# Mutating a nanobody against a DUF1805 protein

The target is a DUF1805 domain-containing protein from Methanosarcinales: MKIRLSGGEAHCYLIPIEPAPLIVIAARRGFVMCGYLDMRAVEEMGVAAAKVRGVHSFNDVLNAQIVEATSCARQMGVSVGMRGKDALERMC

The starting binder is a 115-residue nanobody: EVQLVESGGGLVQTGDSLRLSCAASGSISAINIMAWFRQAPGKQRELVARVIILGGTKYADFAKVRFTISRDTAKQTVYLQMSSLRPEDTAVYYCAVLDIFGLYWGQGTQVTVSS

A model of the two together, with the target as the first chain:
């Protein structure tokens, strides 16, 4: 699924697993992901990534607040407390 | 089980080029990040380059001009084109893949650059 952001398109992925779906929304330079995201792995790989929690849909991810972000994402202007949509705009 | 197999390493001279390949055996998710790392004797493993889900790349400073990462998602394969090789590029080069299921590492391929 694709969604339009001010800075470009984002690609949305949902995998229905228990107890909650695995959800990723990817922009050109990085992504926002649900609580399954392994922050240590993405930091080691030099990836711009940010985590949200308590999400069950793409809309939830866009409206949820960022709880963690990699150093690469923070260098692009992503910060804890930012809405997922705004974080994705910074990573376009 | 996913296995990553690097190839293309070897002994070359200063100024030569090499192309490294890393193919995944087994299924990795379509949502993945692929990378090359290197480790010289006595040093810590360091990121060379990585490519993310939609194709965005990042390079270490030493690699920005001389190396190019690319991938073929249909073949589950990542490449590192290395040009203008120098003796300080001598290292074991490792492929890494992060997907939704985990972080996988290859066994490494030796690159040796003689002066």
């Amino acid at each position: 699924m694709k969604i339009r952001l001010s800075g470009g398109e984002a690609h949305c992925y949902l995998i229905p697993i228990e107890p909650a779906p695995l959800i990723v929304i990817a922009a050109r330079r990085g992504f926002v992901m649900c609580g399954y995201l392994d922050m240590r792995a993405v930091e080691e790989m030099g990836v711009a990534a940010a985590k949200v929690r308590g999400v069950h849909s793409f809309n939830d991810v866009l409206n949820a607040q960022i709880v963690e972000a990699t150093s690469c994402a923070r260098q692009m202007g992503v910060s804890v407390g930012m809405r997922g949509k705004d974080a994705l705009e910074r990573m376009c | 089980e996913v296995q990553l197999v690097e190839s293309g390493g070897g002994l070359v001279q200063t100024g030569d080029s090499l192309r490294l390949s890393c193919a995944a055996s087994g299924s990795i998710s379509a949502i993945n990040i692929m990378a090359w790392f290197r480790q010289a004797p006595g040093k810590q493993r360091e990121l060379v380059a990585r490519v993310i889900i939609l194709g965005g790349t990042k390079y270490a400073d030493f690699a920005k001009v001389r190396f190019t990462i690319s991938r073929d998602t249909a073949k589950q394969t990542v490449y590192l084109q290395m040009s203008s090789l120098r003796p300080e590029d001598t290292a074991v080069y490792y492929c890494a893949v992060l997907d939704i299921f985990g972080l996988y590492w290859g066994q490494g391929t030796q690159v040796t650059v003689s002066s």

Numbering is sequential along each chain, not by an antibody scheme. The site combines target strands bearing His11, Tyr13, Ala26 and Phe31, a loop bearing Arg28 and Arg29, and a helix bearing Ala41, Val42, Glu44 and Met45. Nothing here is measured: all structures and effects on binding are model predictions.

Mutations are in the binder. Each mutant is built on and compared with the template, the best design so far.

## L54Y+G56L

In CDR2, Leu54 packs against target His11, Ala26 and Ala27, while Gly56 grazes target Arg28. Under L54Y+G56L, predicted binding is far worse. No reliable pose emerges. Added bulk may crowd the loop, but neither mutation can be singled out.

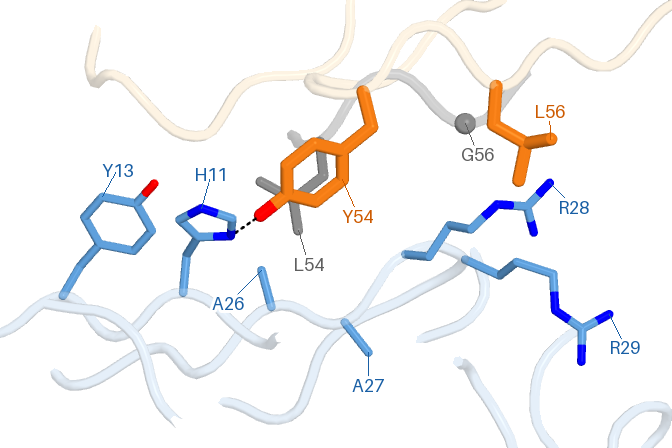
L54Y+G56L near target His11, Ala26 and Arg28, with old side chains gray, new ones orange and target residues blue. Dashes in these pictures mark polar contacts in a single prediction; the text counts only contacts that most of the models share.

## A30L

Ala30, in CDR1, has no steady target contact. When A30L is applied, binding is expected to weaken greatly. The model cannot place the binder confidently, and the contacts offer no explanation.

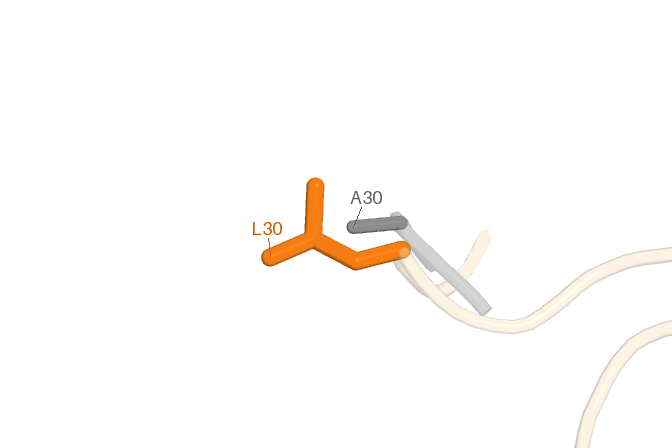
A30L, with no target residue close enough to draw.

## L54I

Leu54 rests on target His11, Ala26 and Ala27. Next to the template, the L54I variant is predicted to bind far worse. Its pose is uncertain. Isoleucine is leucine's size but branches nearer the backbone, so shape probably matters here.

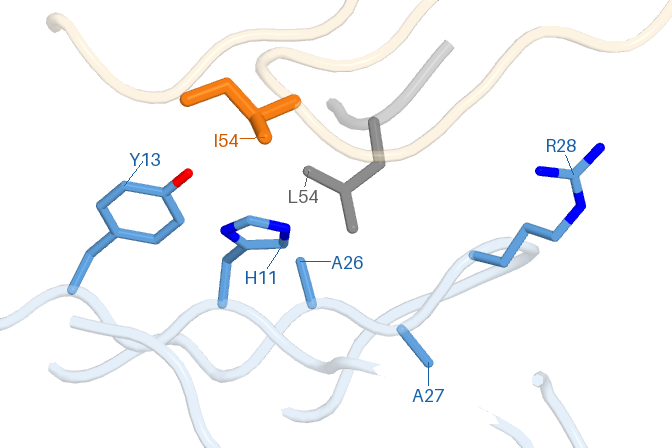
L54I near target His11, Ala26 and Ala27.

## L98M

Leu98, in CDR3, lies against target Ala41, Val42 and Met45. The L98M form is expected to grip the target far less tightly. No dependable complex results. Flexible, unbranched methionine may fit this helix less snugly than leucine.

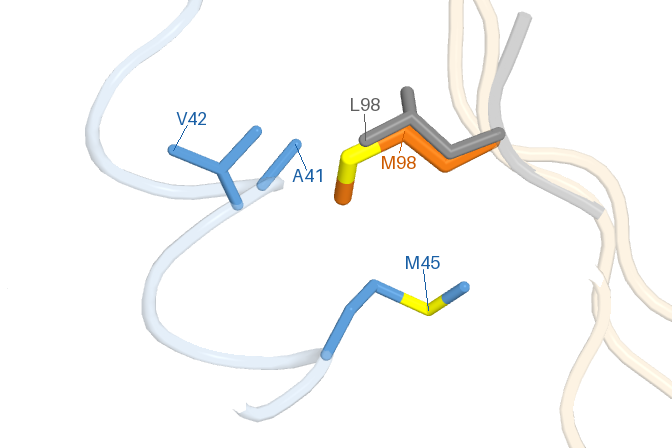
L98M laid onto the template's pose, beside target Ala41, Val42 and Met45.

## L98W

The template's Leu98 covers that same helical patch. The predicted effect of L98W is that binding gets much weaker. Docking is again uncertain. With both methionine and tryptophan faring badly, the patch seems to need leucine's compact shape as well as its hydrophobicity.

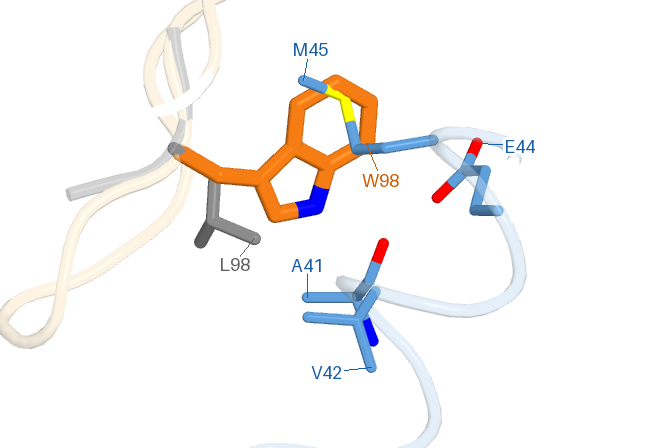
L98W laid onto the template's pose, beside target Ala41, Val42, Glu44 and Met45.

## I52Y

Ile52, in CDR2, touches target Arg29 and Val47. With I52Y, the binder likely ranks far below the template. No convincing pose appears, perhaps because an aromatic ring is too large for this space.

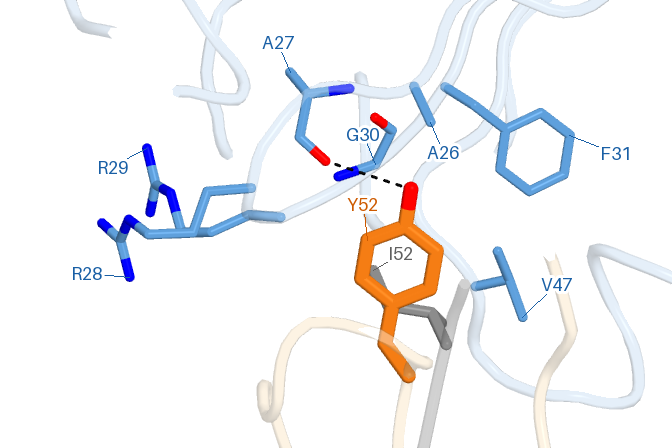
I52Y near target Arg29, Phe31 and Val47.

## I100V

Ile100, in CDR3, contacts target Ile15 and Leu22. Under I100V, computed binding is far better, and this mutant becomes the template. Val100 keeps target Leu22 but releases Ile15. Binder Leu103 gains target Ala41, while binder Ile53 loses target Tyr13. Removing a methyl group may let CDR3 settle better, though the contacts hardly explain so large a gain.

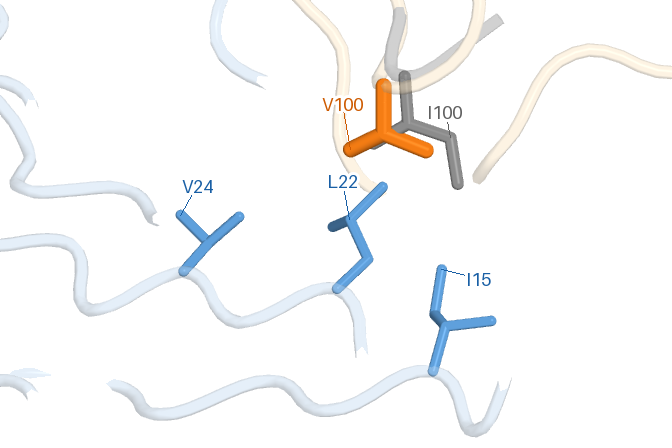
I100V near target Ile15, Leu22 and Val24.

## A30L revisited

Ala30 still makes no lasting target contact. When A30L is applied to the I100V template, modelled binding weakens sharply. Leu30 only brushes target Tyr13, and binder Leu103 loses target Ala41. The larger side chain may shift the binder without adding useful packing.

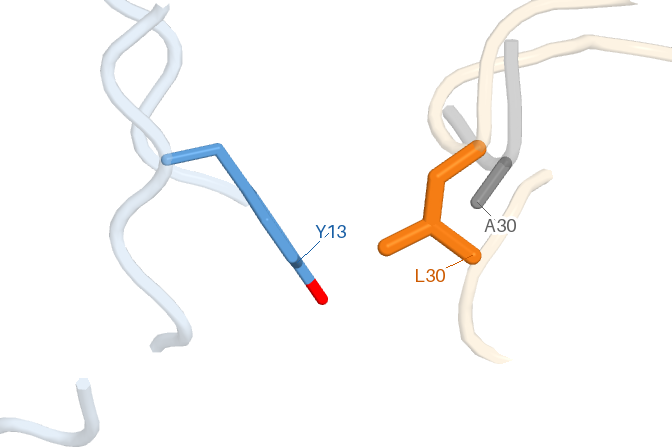
A30L near target Tyr13.

## N32L

Asn32, in CDR1, lacks a steady target partner. Next to the template, the N32L variant is predicted to bind far worse.

Leu32 reaches target Val24 and Phe31, and binder Ala30, Arg50 and Ile53 also gain contacts. However, binder Ile31 loses target Tyr13, binder Ala35 loses target Met45, and binder Ile53 loses target Ala26. On this template, the rearrangement apparently costs more than the new packing returns.

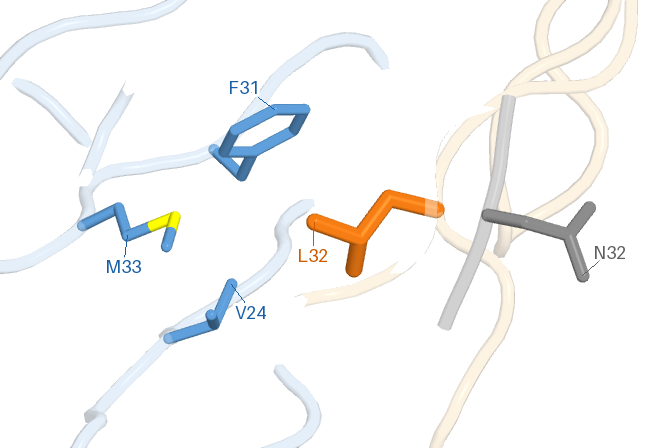
N32L near target Val24, Phe31 and Met33.

## G56D

In the current template, CDR2's Gly56 has no steady target contact. The G56D form is expected to grip more tightly, and it joins I100V in the template. Asp56 forms a salt bridge with target Arg28 and packs against target Arg29. A negative charge suits this positive loop, which probably outweighs binder Ala96 losing target Met45.

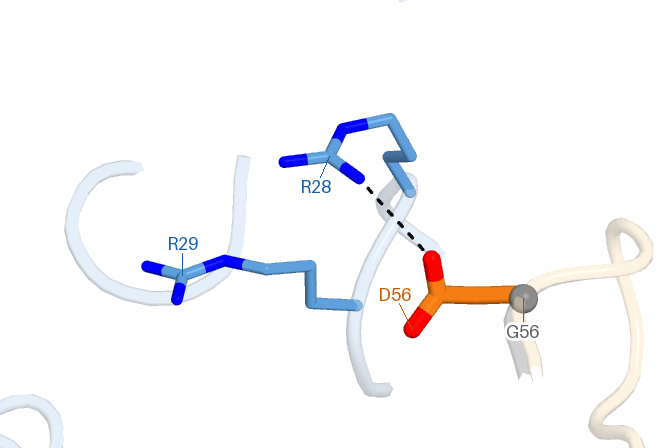
G56D beside target Arg28 and Arg29.

## A30L again

In the I100V+G56D template, Ala30 remains without a steady partner. The predicted effect of A30L is that binding gets neither stronger nor weaker, so the template stands. Leu30 finds no partner either. Binder Val100 gains target Ile15, while binder Leu47 loses target Met45. The contacts do not explain why this template tolerates the mutation.

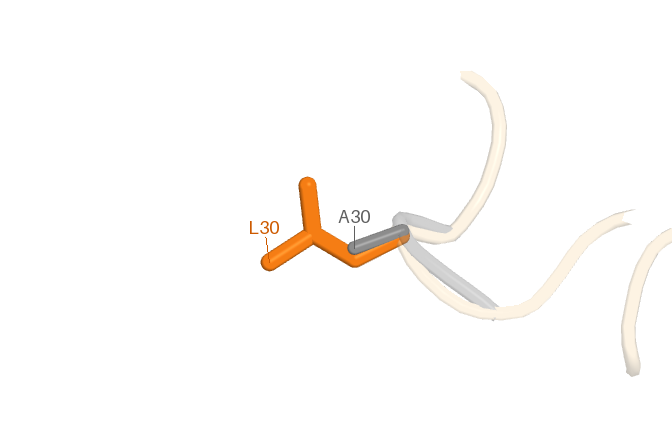
A30L, with no target residue near enough to show.

## D56W+L103N

Asp56 pairs with target Arg28 and touches Arg29, while CDR3's Leu103 skims target Ala41, Glu44 and Met45. With D56W+L103N, the binder likely ranks far below the template. The pose becomes unreliable. Tryptophan cannot form the salt bridge, and asparagine puts a polar group near hydrophobic side chains; either or both could be responsible.

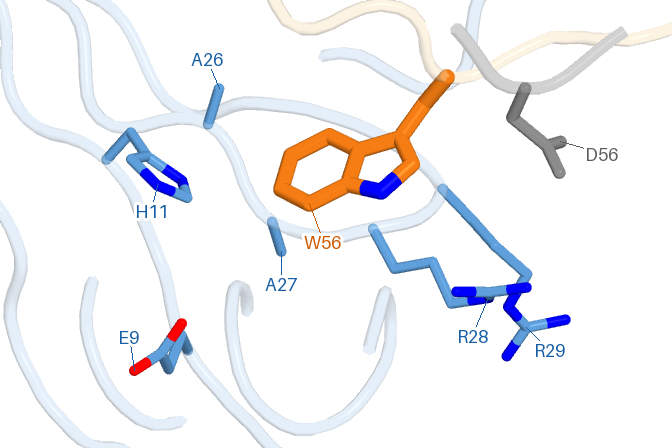
D56W near target His11, Arg28 and Arg29.

## I53V+L54R

In CDR2, Ile53 packs against target Ala26 and Phe31, and Leu54 against target His11, Ala26 and Ala27. Under I53V+L54R, modelled binding is worse.

Val53 barely reaches target Ala26. Arg54 hydrogen-bonds to the backbone of target Glu9 and Ala26 and leans on target His11 and Arg28. The new bonds may not repay the lost hydrophobic packing, but the mutations' effects cannot be separated.

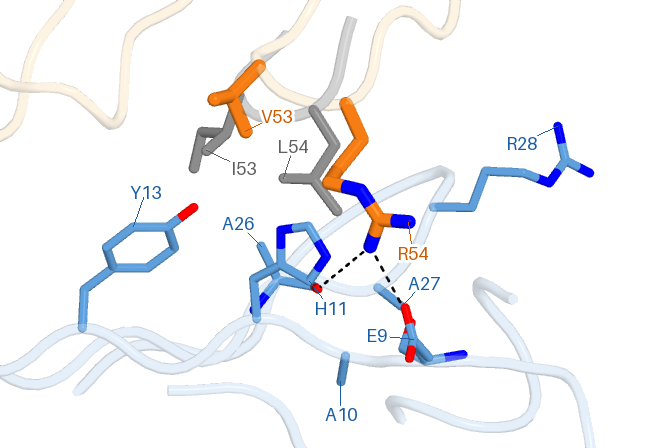
I53V+L54R near target Glu9, His11, Ala26 and Arg28.

## I52T

Ile52 sits against target Arg29 and Val47. When I52T is applied, binding is expected to weaken. Thr52 loses both and only grazes target Arg28, while other contacts shuffle. Taken with I52Y, this suggests that the position needs a medium-sized hydrophobic side chain.

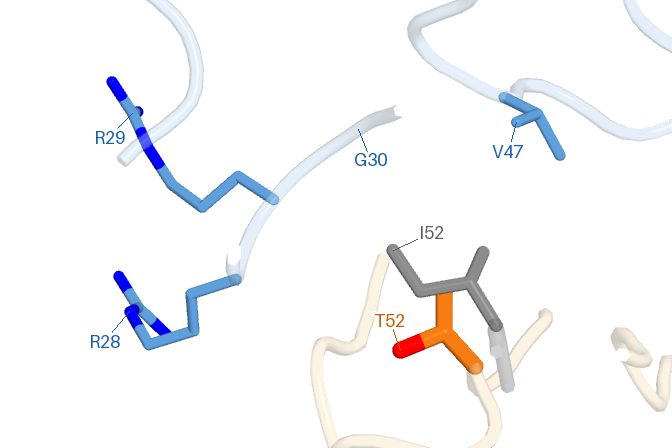
I52T near target Arg28, Arg29 and Val47.

## A30L+N32L

Neither Ala30 nor Asn32 steadily touches the target. Next to the template, the A30L+N32L variant is predicted to bind better, and both mutations are carried forward.

Leu30 now packs on target Tyr13, which binder Ile31 releases, and Leu32 covers target Val24 and Phe31. Binder Ile33 moves from target Phe31 to Val42, and binder Val100 gains target Met33. The leucines may cooperate to reseat CDR1 on the hydrophobic strands. However, N32L is never tried alone with Asp56 present, so the need for both remains uncertain.

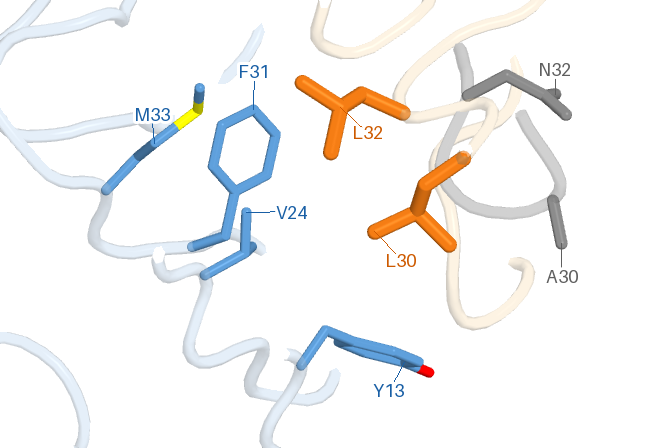
A30L+N32L near target Tyr13, Val24, Phe31 and Met33.

## L54F

Leu54 still contacts target His11, Ala26 and Ala27. The L54F form is expected to grip far less tightly. Phe54 retains target His11 and Ala26 but loses Ala27, and binder Leu98 loses target Ala41. As with the other replacements here, departing from leucine's shape seems to spoil the fit.

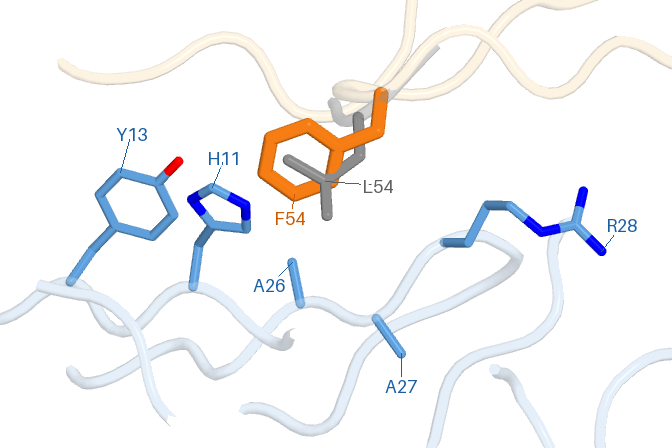
L54F near target His11, Ala26 and Ala27.

## The resulting design

The best design carries A30L+N32L+G56D+I100V. It has a confidently modelled interface and is predicted to bind far better than the start.

Its sequence is: EVQLVESGGGLVQTGDSLRLSCAASGSISLILIMAWFRQAPGKQRELVARVIILGDTKYADFAKVRFTISRDTAKQTVYLQMSSLRPEDTAVYYCAVLDVFGLYWGQGTQVTVSS

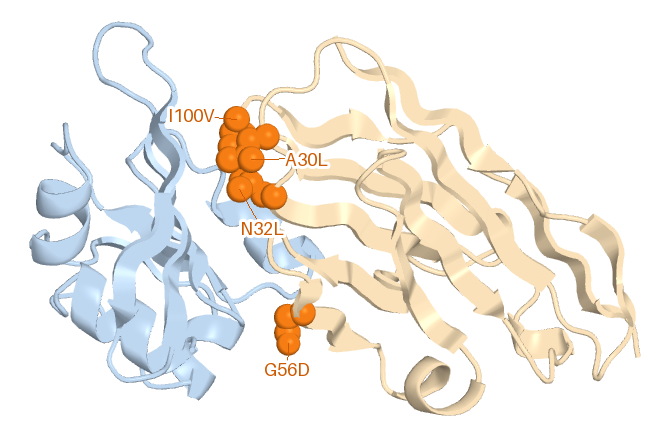
The final complex, with the target pale blue, the binder pale orange and changed side chains as orange spheres.

## What this target wants

The predictions favor closely fitted aliphatic side chains. Binder Leu54 suits target His11, Ala26 and Ala27, binder Ile52 suits target Arg29 and Val47, and binder Leu98 suits the target helix, where binder Ile33, Phe37, Leu47 and Leu103 help surround Met45. Valine is preferred to isoleucine at binder position 100, beside target Leu22. Leucines at binder positions 30 and 32 are favored as a pair, with Asp56 present, against target Tyr13, Val24 and Phe31.

Polar contacts complete the interface. Binder Asp56 pairs with target Arg28, while two untested binder residues, Arg45 and Arg50, engage target Glu44 and the backbone of target Gly46, respectively.

The predictions argue against aromatic rings at binder positions 52, 54 and 98, a small polar residue at 52, and even conservative swaps for Leu54 or Leu98.